User: How does a small helical binder hold on to a surface where acidic side chains surround a pair of aromatic rings? The carboxylates are already well served by water, and the rings need a partner of suitable shape. The target is the pre-rRNA-processing protein TSR2 homolog from Taeniidae.

Target sequence: MDTPLSRYIQKVFSSWTVLRIAEQQCSGGMDTPRKIRDLVPYITQRLTRQTQAYNIAEWLNEYLCQVLNVLCEDDSHFDVADLISEAYSLHLAGKINQIIELTAKVPAACDLSSCSSQVVCDEAVVSDISEESGGSSDPDNSDHGLEMDIN

Starting minibinder, 65 residues: PSPDERVVAAIAESEAGRRRARRVFRRLAARMSPAQKQRSYVLRKAMKKDPAAVKQEILEFFRAV

Computed backbone of the complex, before any changes:
């Protein structure tokens, strides 16, 4: 289904570091690219007028853990859930042009398969993971801004 | 001090402290009611913005779950 909402979510996911890492590591197995693509309809088919952002965050976490075998340790899925919730509210209100504007503001994806890095908008990137090796030293600058691109 | 008190004491001091707090939230998630899940969501977002302001609320939340 190709709606302004689904295109927005696709672009947000293309910029989401957790998903780019999952793709790079094939953490969902041979079908990892398909499973990542399937996350869009998985979310859009579950949305209702009663859906709150925390519900979307739970759905994202469940899919990441169960289907893609990754843990979103930085809570970046909360920022992604907020973006989806905002876009869905615009969808319900018929404000298609505002969804298109949000989509245009999402940063272009950095293809991890080519460059091995992808930044979305918050320090969802590996900085928290690397802190485990130096967790007591506290590298304050390791999460240089949370870069989940939300407008 | 209890394990939860040690985790909460560190959230304003470092990203490592906040990451440890996120692990506690994730561990507790299976026991949370829908209302607690919603509050967890609010608290975790607030921790990113102003961890010192919410650290006591987070401790109380950990104790209530």
């Amino acid at each position: 289904m190709d709606t302004p909402l689904s295109r927005y979510i696709q672009k947000v996911f293309s910029s989401w570091t957790v998903l780019r890492i999952a793709e790079q590591q094939c953490s969902g197995g041979m079908d990892t690219p398909r499973k990542i693509r399937d996350l869009v309809p998985y979310i859009t088919q579950r949305l209702t007028r009663q859906t709150q952002a925390y519900n979307i965050a739970e759905w994202l976490n469940e899919y990441l853990c169960q289907v893609l075998n990754v843990l979103c340790e930085d809570d970046s899925h909360f920022d992604v859930a907020d973006l989806i919730s905002e876009a869905y509210s615009l969808h319900l209100a018929g404000k298609i042009n505002q969804i298109i504007e949000l989509t245009a503001k999402v940063p272009a994806a950095c293809d991890l398969s080519s460059c091995s890095s992808q930044v979305v908008c918050d320090e969802a990137v590996v900085s928290d993971i690397s802190e485990e090796s130096g967790g007591s030293s506290d590298p304050d600058n390791s999460d240089h801004g949370l870069e989940m691109d939300i407008n | 001090p209890s394990p939860d008190e040690r985790v909460v004491a560190a959230i304003a001091e470092s990203e490592a402290g906040r990451r440890r707090a996120r692990r506690v939230f994730r561990r507790l998630a299976a026991r949370m009611s829908p209302a607690q899940k919603q509050r967890s969501y609010v608290l975790r977002k607030a921790m990113k913005k102003d961890p010192a302001a919410v650290k006591q609320e987070i401790l109380e939340f950990f104790r209530a779950v």

Advisor: The structures and binding outcomes here are all computed, with no affinity measurements behind them. On the binder's third helix, Tyr41 lies against target Ala53, Tyr54, Ala57 and Phe78. Around it, binder Lys37, Arg44, Lys45 and Lys48 form salt bridges with target Glu58, Asp75, Asp82 and Asp79, respectively. From the binder's second helix, Arg19, Arg22 and Arg26 reach the target loop running from Leu71 to Asp75. This design is the first reference, and each mutant is built on and compared with the best design so far.

User: What does the binder replacement Tyr41His do?

Advisor: Besides its packing, Tyr41 hydrogen-bonds to target Asp82 and the Phe78 backbone. The replacement is predicted to improve binding, and this mutant becomes the reference. In a shifted pose, histidine keeps target Ala53, Tyr54, Phe78 and the Asp82 hydrogen bond, but gives up Ala57 and the backbone bond. Binder Lys45 gains a salt bridge to target Asp79. The smaller ring may let the helix settle more favorably.

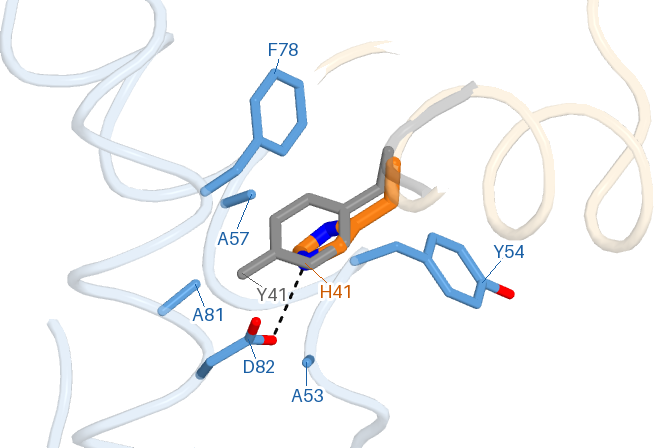
Tyr41His, with the old side chain gray, the new one orange, and target residues including Tyr54, Phe78 and Asp82 blue. The close-ups each come from a single predicted structure, whose polar contacts are dashed; some don't hold up in repeat predictions, and the text doesn't count them.

User: What about Arg19Gln/Arg44Lys?

Advisor: In this reference Arg19 has no lasting partner, while Arg44 pairs with target Asp75 and rests against Phe78. Predicted binding is greatly reduced, and no reliable complex emerges. Lysine keeps the charge but lacks the flat guanidinium group that may suit both an acid and a ring, although the effect of Arg19Gln cannot be separated out.

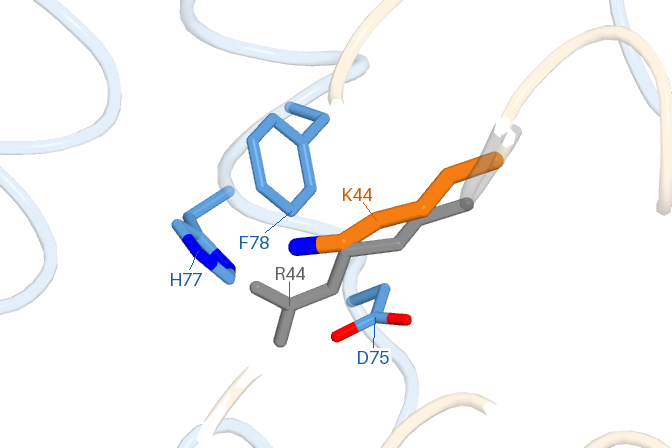
Arg44Lys beside target Asp75, His77 and Phe78.

User: How does His41Trp fare?

Advisor: His41 sits among target Ala53, Tyr54 and Phe78 and hydrogen-bonds to Asp82. The mutant is expected to be a much weaker binder, with no dependable placement. Since tyrosine and histidine are both accommodated, the fused indole ring is perhaps too broad for this spot.

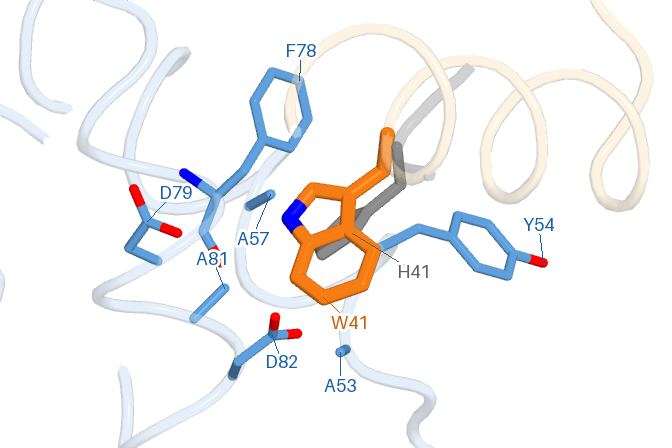
His41Trp among target Ala53, Tyr54, Phe78 and Asp82.

User: And Arg19Lys/Arg20Lys/Arg44Met?

Advisor: Of these arginines, only Arg44 steadily engages the target, at Asp75 and Phe78. The combination is predicted to impair binding severely, leaving the pose uncertain. Methionine could cover a ring but cannot form a salt bridge. Suspicion again falls on position 44, though neither mutant changes it alone.

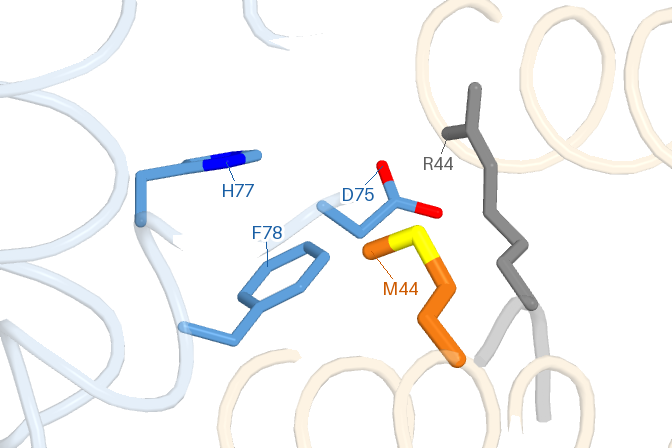
Arg44Met with target Asp75, His77 and Phe78.

User: What happens with His41Ala?

Advisor: This removes the ring that meets target Ala53, Tyr54, Phe78 and Asp82. The mutant is a far poorer predicted binder and cannot be placed with confidence. A methyl group offers little packing and no hydrogen bond, so the position seems to need a moderately sized ring with a polar group.

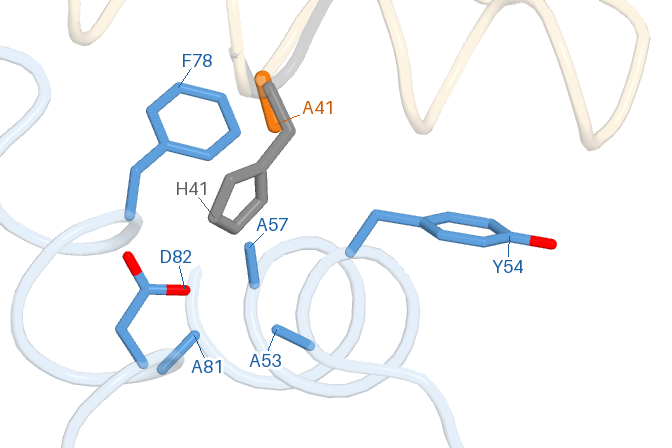
His41Ala facing target Ala53, Tyr54, Phe78 and Asp82.

User: What about Arg23Tyr/Arg27Glu/Ala29Met, all in the second helix?

Advisor: Both arginines graze target Glu147 and Met148, and Ala29 has no regular contact. Predicted binding is sharply reduced. The binder moves, Tyr23 and Glu27 find no steady partners, and Met29 only brushes target Glu58. Losing two positive charges while adding a negative one may weaken attraction to this acidic target.

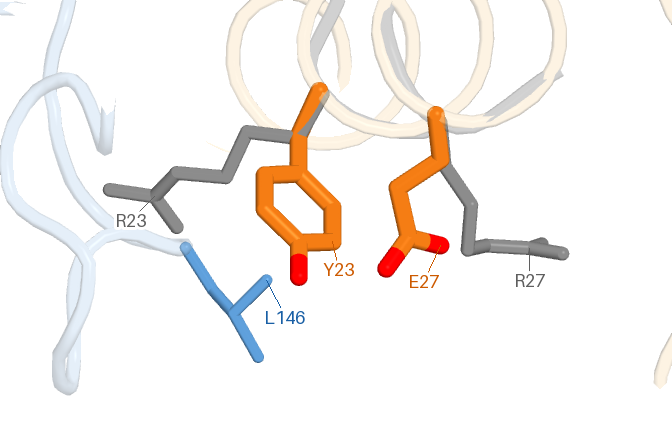
Arg23Tyr and Arg27Glu with target Leu146.

User: What does Glu15Trp do?

Advisor: Glu15, in the second helix, makes no persistent contact with the target. The replacement is predicted to impair binding greatly, and no trustworthy pose results. The contacts do not explain this loss.

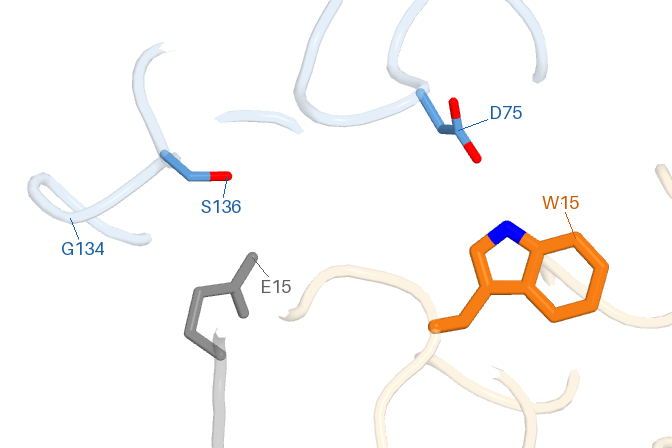
Glu15Trp with target Asp75, Gly134 and Ser136.

User: How about Arg19Gln/Arg20Lys/Lys37Arg?

Advisor: The two arginines lack steady partners, while Lys37 lies against target Tyr54 and Glu58 and forms a salt bridge with the latter. This mutant is expected to be a weaker binder. In an altered pose, Arg37 retains the ring contact and salt bridge but loses the packing against target Glu58. Binder Gln19 hydrogen-bonds to the target Glu73 backbone, and binder Arg22 gains a salt bridge to target Asp75. Added polar contacts apparently need not mean a better overall fit.

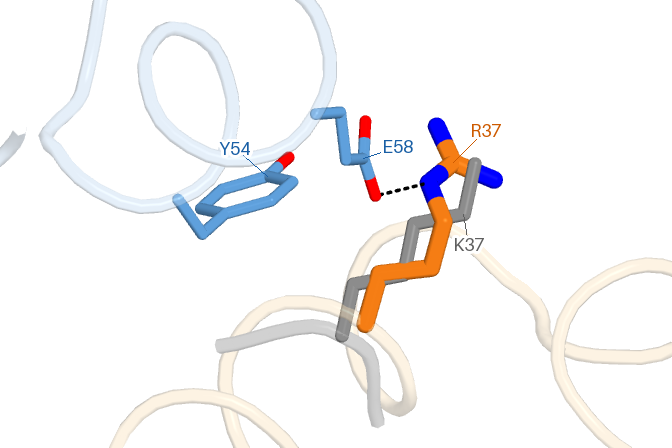
Lys37Arg beside target Tyr54 and Glu58.

User: And Arg19Gln/Arg23Gly/Pro34Ile?

Advisor: Arg19 has no stable contact, Arg23 skims target Glu147 and Met148, and Pro34, in the third helix, lightly meets target Tyr54. The result is a much poorer predicted binder with no well-defined pose. Glycine may destabilize the second helix, and removing proline may alter how the third begins, but neither effect is isolated.

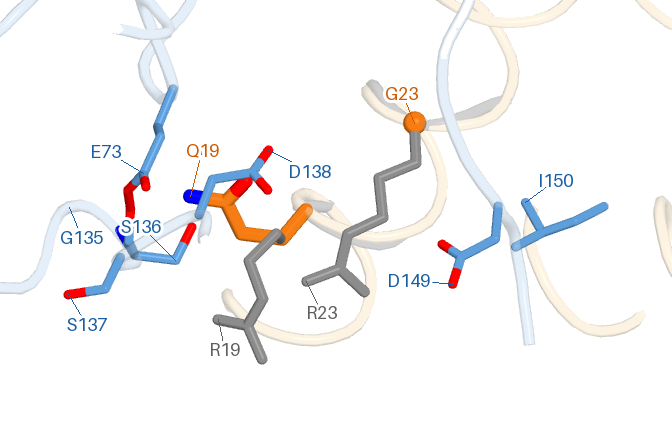
Arg19Gln and Arg23Gly with target Glu73, Ser136, Asp138 and Asp149.

User: What comes of Arg22Gln?

Advisor: Arg22 hydrogen-bonds to the backbone of target Glu73 and leans on Asp75. Predicted binding is greatly reduced by this single replacement, and the binder's position becomes unclear. Glutamine can still donate hydrogen bonds, so arginine's reach or charge probably matters at this acidic loop.

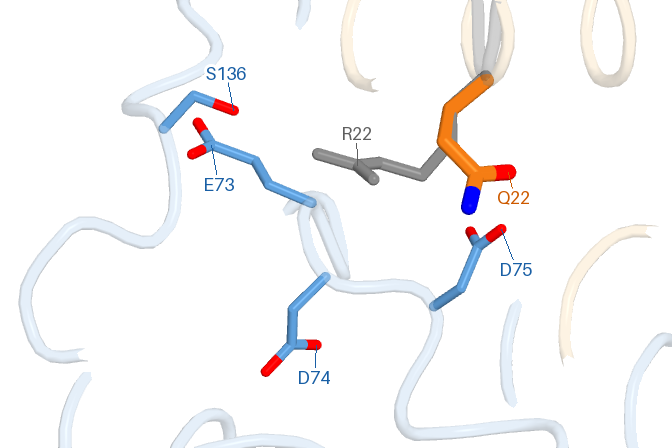
Arg22Gln near target Glu73, Asp74 and Asp75.

User: And Arg27Ala?

Advisor: Arg27 has only glancing contact with target Glu147 and Met148. Predicted binding is essentially unchanged, so the Tyr41His design remains the reference. The pose adjusts and alanine has no steady partner, which suggests that those light contacts contribute little.

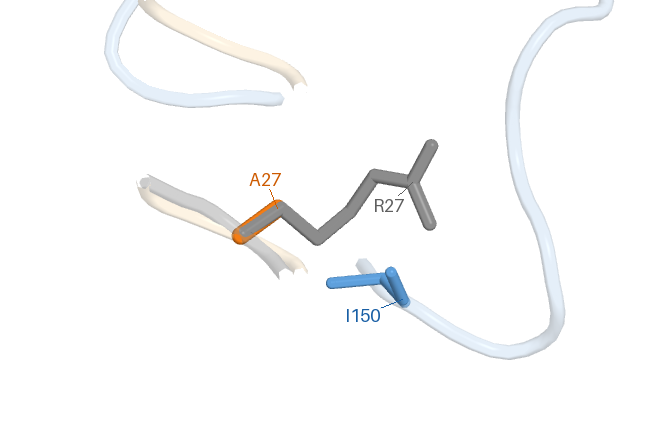
Arg27Ala with target Ile150.

User: What about Arg26Phe/Gln38Thr?

Advisor: Arg26 rests on target Leu71, and Gln38, in the third helix, on target Tyr54. Together the replacements are predicted to impair binding heavily, with no credible docking. A rigid ring and a short, branched side chain may not reproduce the packing of the flexible originals. Either could be responsible.

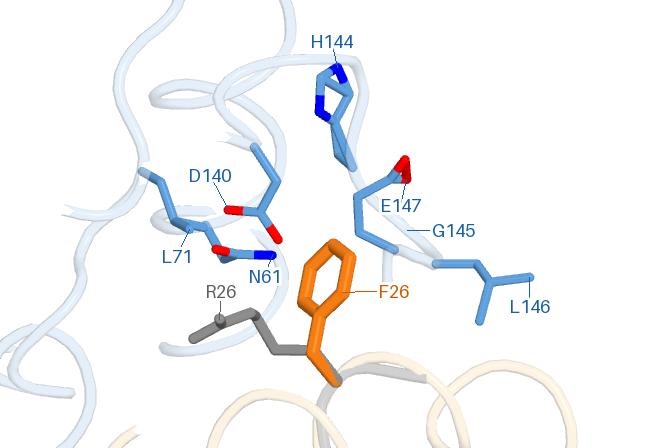
Arg26Phe with target Asn61, Leu71 and His144.

User: How does Arg27Tyr/Lys37Arg compare?

Advisor: Arg27 just reaches target Glu147 and Met148, whereas Lys37 engages target Tyr54 and Glu58. This is expected to be a far weaker binder, and its placement is unreliable. Both mutants containing Lys37Arg lose ground, hinting that lysine fits better, though a bulky tyrosine at position 27 could carry a cost that alanine does not.

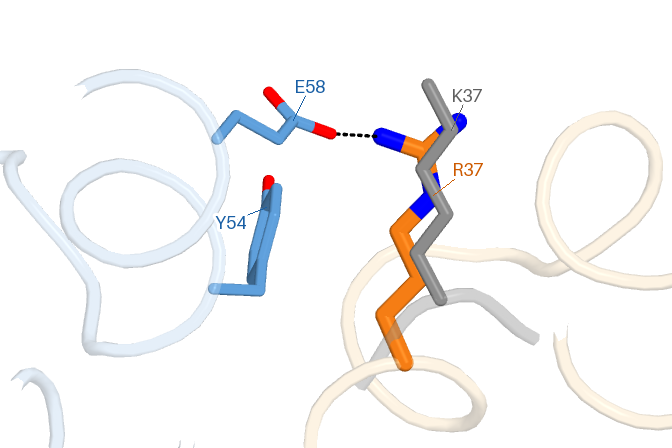
Lys37Arg next to target Tyr54 and Glu58.

User: What does Arg26Tyr do by itself?

Advisor: Arg26 lies against target Leu71. Predicted binding is drastically reduced, and no convincing complex forms. Together with the phenylalanine mutant, this suggests that an aromatic ring is a poor substitute for a long, flexible, positive side chain here, even with a hydrophobic partner.

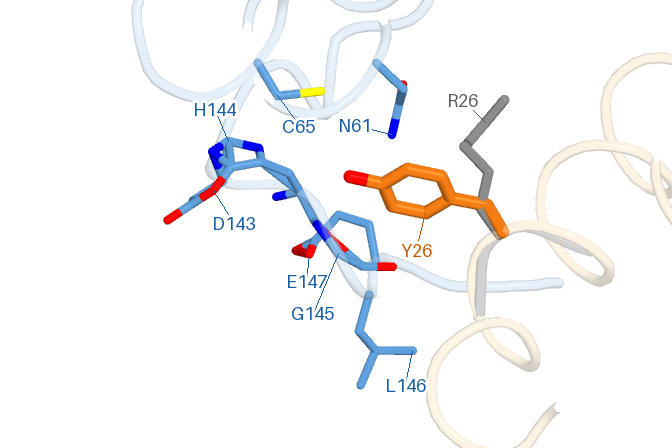
Arg26Tyr with target Asn61, Cys65 and His144.

User: And Glu15Asp/Arg22Ala?

Advisor: Glu15 has no regular partner, while Arg22 holds the target loop at Glu73 and Asp75. The mutant is a much poorer predicted binder. As the pose changes, Ala22 scarcely reaches target Asp75, Asp15 grazes target Asp140 and Asn141, and binder Arg26 leaves target Leu71. Binder His41 gains packing against target Asp82, but a loosened hold on the loop probably outweighs it, consistent with Arg22Gln.

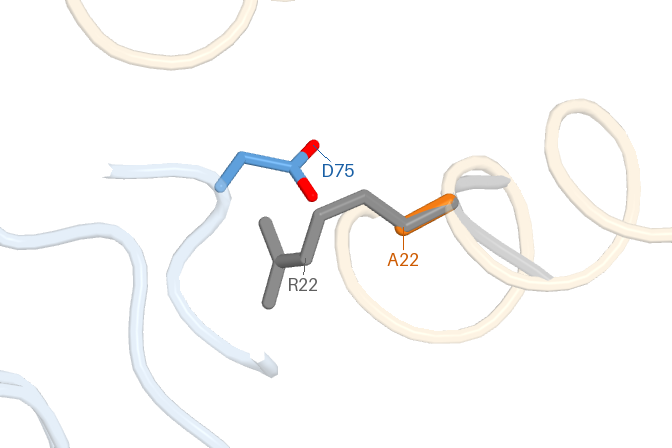
Arg22Ala beside target Asp75.

User: What happens with Val8Ala/Arg23Gln?

Advisor: Val8, in the first helix, has no steady target contact, and Arg23 only brushes target Glu147 and Met148. Predicted binding is improved, and both replacements join Tyr41His in the reference. The pose shifts, yet neither new residue gains a lasting partner, so the contacts do not reveal why the pair helps or which member matters.

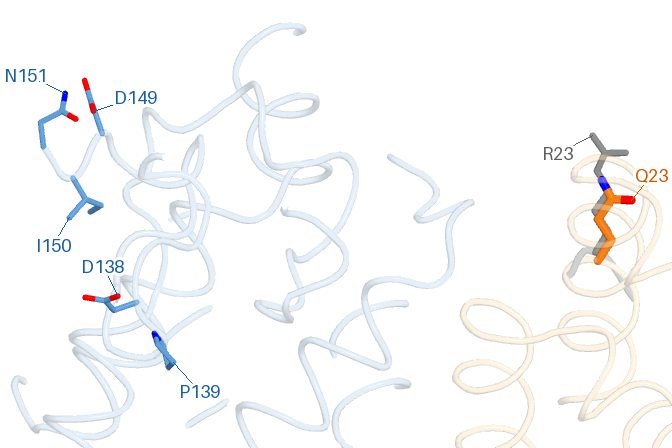
Arg23Gln with target Asp138, Pro139 and Asp149.

User: How about Arg22Glu/Lys45Asn?

Advisor: In this reference, Arg22 bonds to the target Glu73 backbone and contacts Asp74 and Asp75. Binder Lys45 lies on target Phe78 and forms salt bridges with Asp79 and Asp82. The mutant is expected to be a much weaker binder, without a reliable pose. Glutamate is probably repelled by the acidic loop, and the shorter, neutral asparagine may add to the loss.

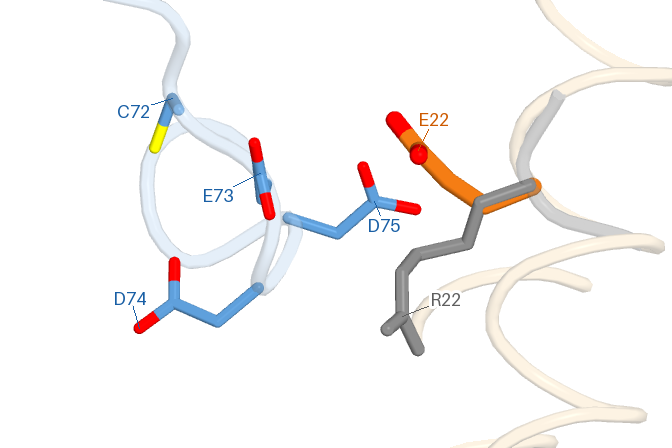
Arg22Glu near target Glu73, Asp74 and Asp75.

User: What about Asp4Leu/Lys45Leu/Phe61Leu?

Advisor: Asp4 and Phe61, in the binder's first and fourth helices, have no steady target partners. Lys45 touches target Phe78 and pairs with Asp79 and Asp82. These replacements are predicted to improve binding, and all three enter the reference. In a shifted pose, Leu45 lies against target Phe78 and Asp79, and binder Lys48 gains a hydrogen bond to the target Asp74 backbone. Covering the ring with leucine may make up for the lost salt bridges, which often contribute little when exposed to water, but the other two replacements could share the credit.

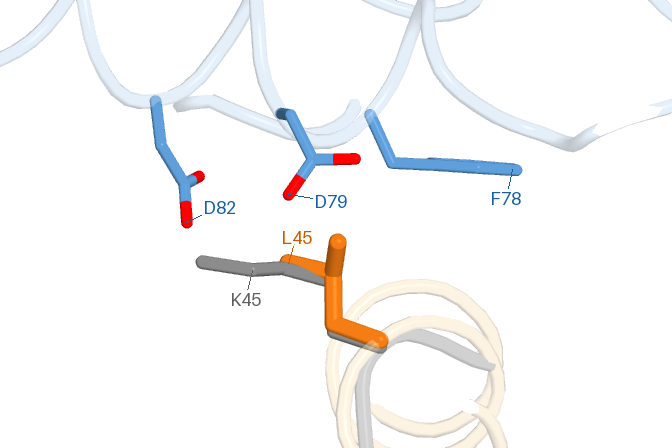
Lys45Leu with target Phe78, Asp79 and Asp82.

User: And Arg20Tyr/Arg26Lys/Leu45Val?

Advisor: Arg20 has no persistent contact, Arg26 meets target Leu71, and Leu45 meets target Phe78 and Asp79. Predicted binding is greatly reduced. The binder repositions, with Tyr20 unpartnered, Lys26 merely skimming target Pro139, and Val45 keeping only target Phe78. Binder Lys37 also loses its packing against target Glu58. Shorter side chains at positions 26 and 45 plausibly thin the interface, though their effects are entangled.

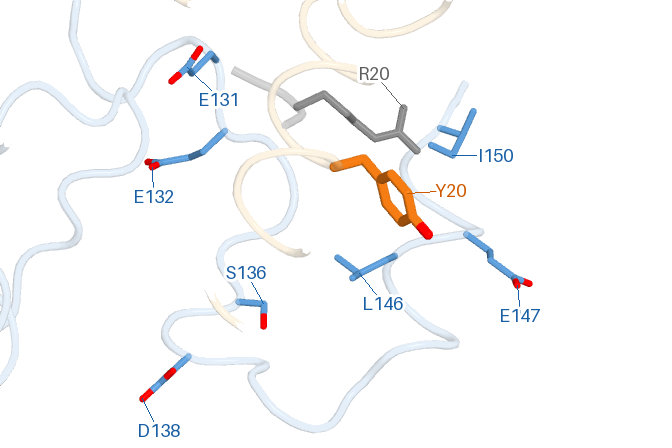
Arg20Tyr with target Glu131, Glu132, Asp138 and Leu146.

User: Which design comes out best overall?

Advisor: The one carrying Asp4Leu/Val8Ala/Arg23Gln/Tyr41His/Lys45Leu/Phe61Leu is a far better predicted binder than the starting design. Its interface is modelled with confidence, and in this complex binder Gln23 hydrogen-bonds to target Asp138.

Its sequence: PSPLERVAAAIAESEAGRRRARQVFRRLAARMSPAQKQRSHVLRLAMKKDPAAVKQEILELFRAV

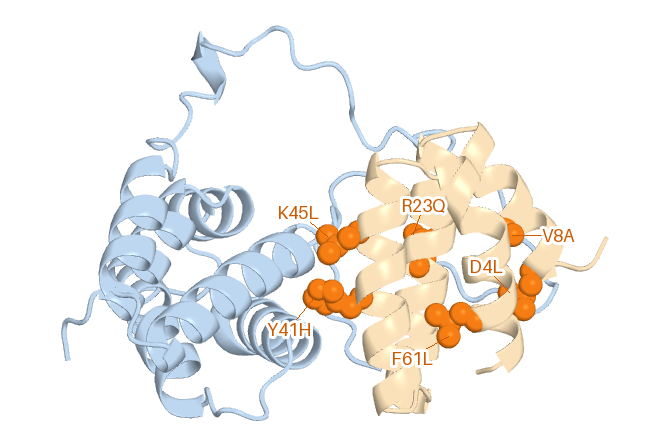
The whole final complex, with the target pale blue, the binder pale orange and side chains that differ from the start as orange spheres.

User: So what does this target want from a binder?

Advisor: The predictions favor a compact polar ring at binder position 41, touching target Ala53, Tyr54 and Phe78 while hydrogen-bonding to Asp82. Histidine does better than tyrosine there, and is the only replacement shown to help on its own. Nearby, leucine at 45 appears to suit target Phe78, and binder Gln38 rests against target Tyr54.

Around this center, they favor long, positive side chains. The clearest cases are binder Arg22, at the target's Glu73 to Asp75 stretch, and Arg26, against target Leu71. Support for Arg44 at target Asp75 and Phe78, and for Lys37 at target Tyr54 and Glu58, comes only from combined replacements. Binder Lys48 reaches the target loop backbone and Asp79, but is never varied.

The predictions argue against tryptophan or alanine at 41, neutral or acidic residues at 22, and aromatic rings at 26. Binder Arg27 can give way to alanine with little predicted effect, but Glu15Trp warns that a position without steady target contacts is not necessarily free to change.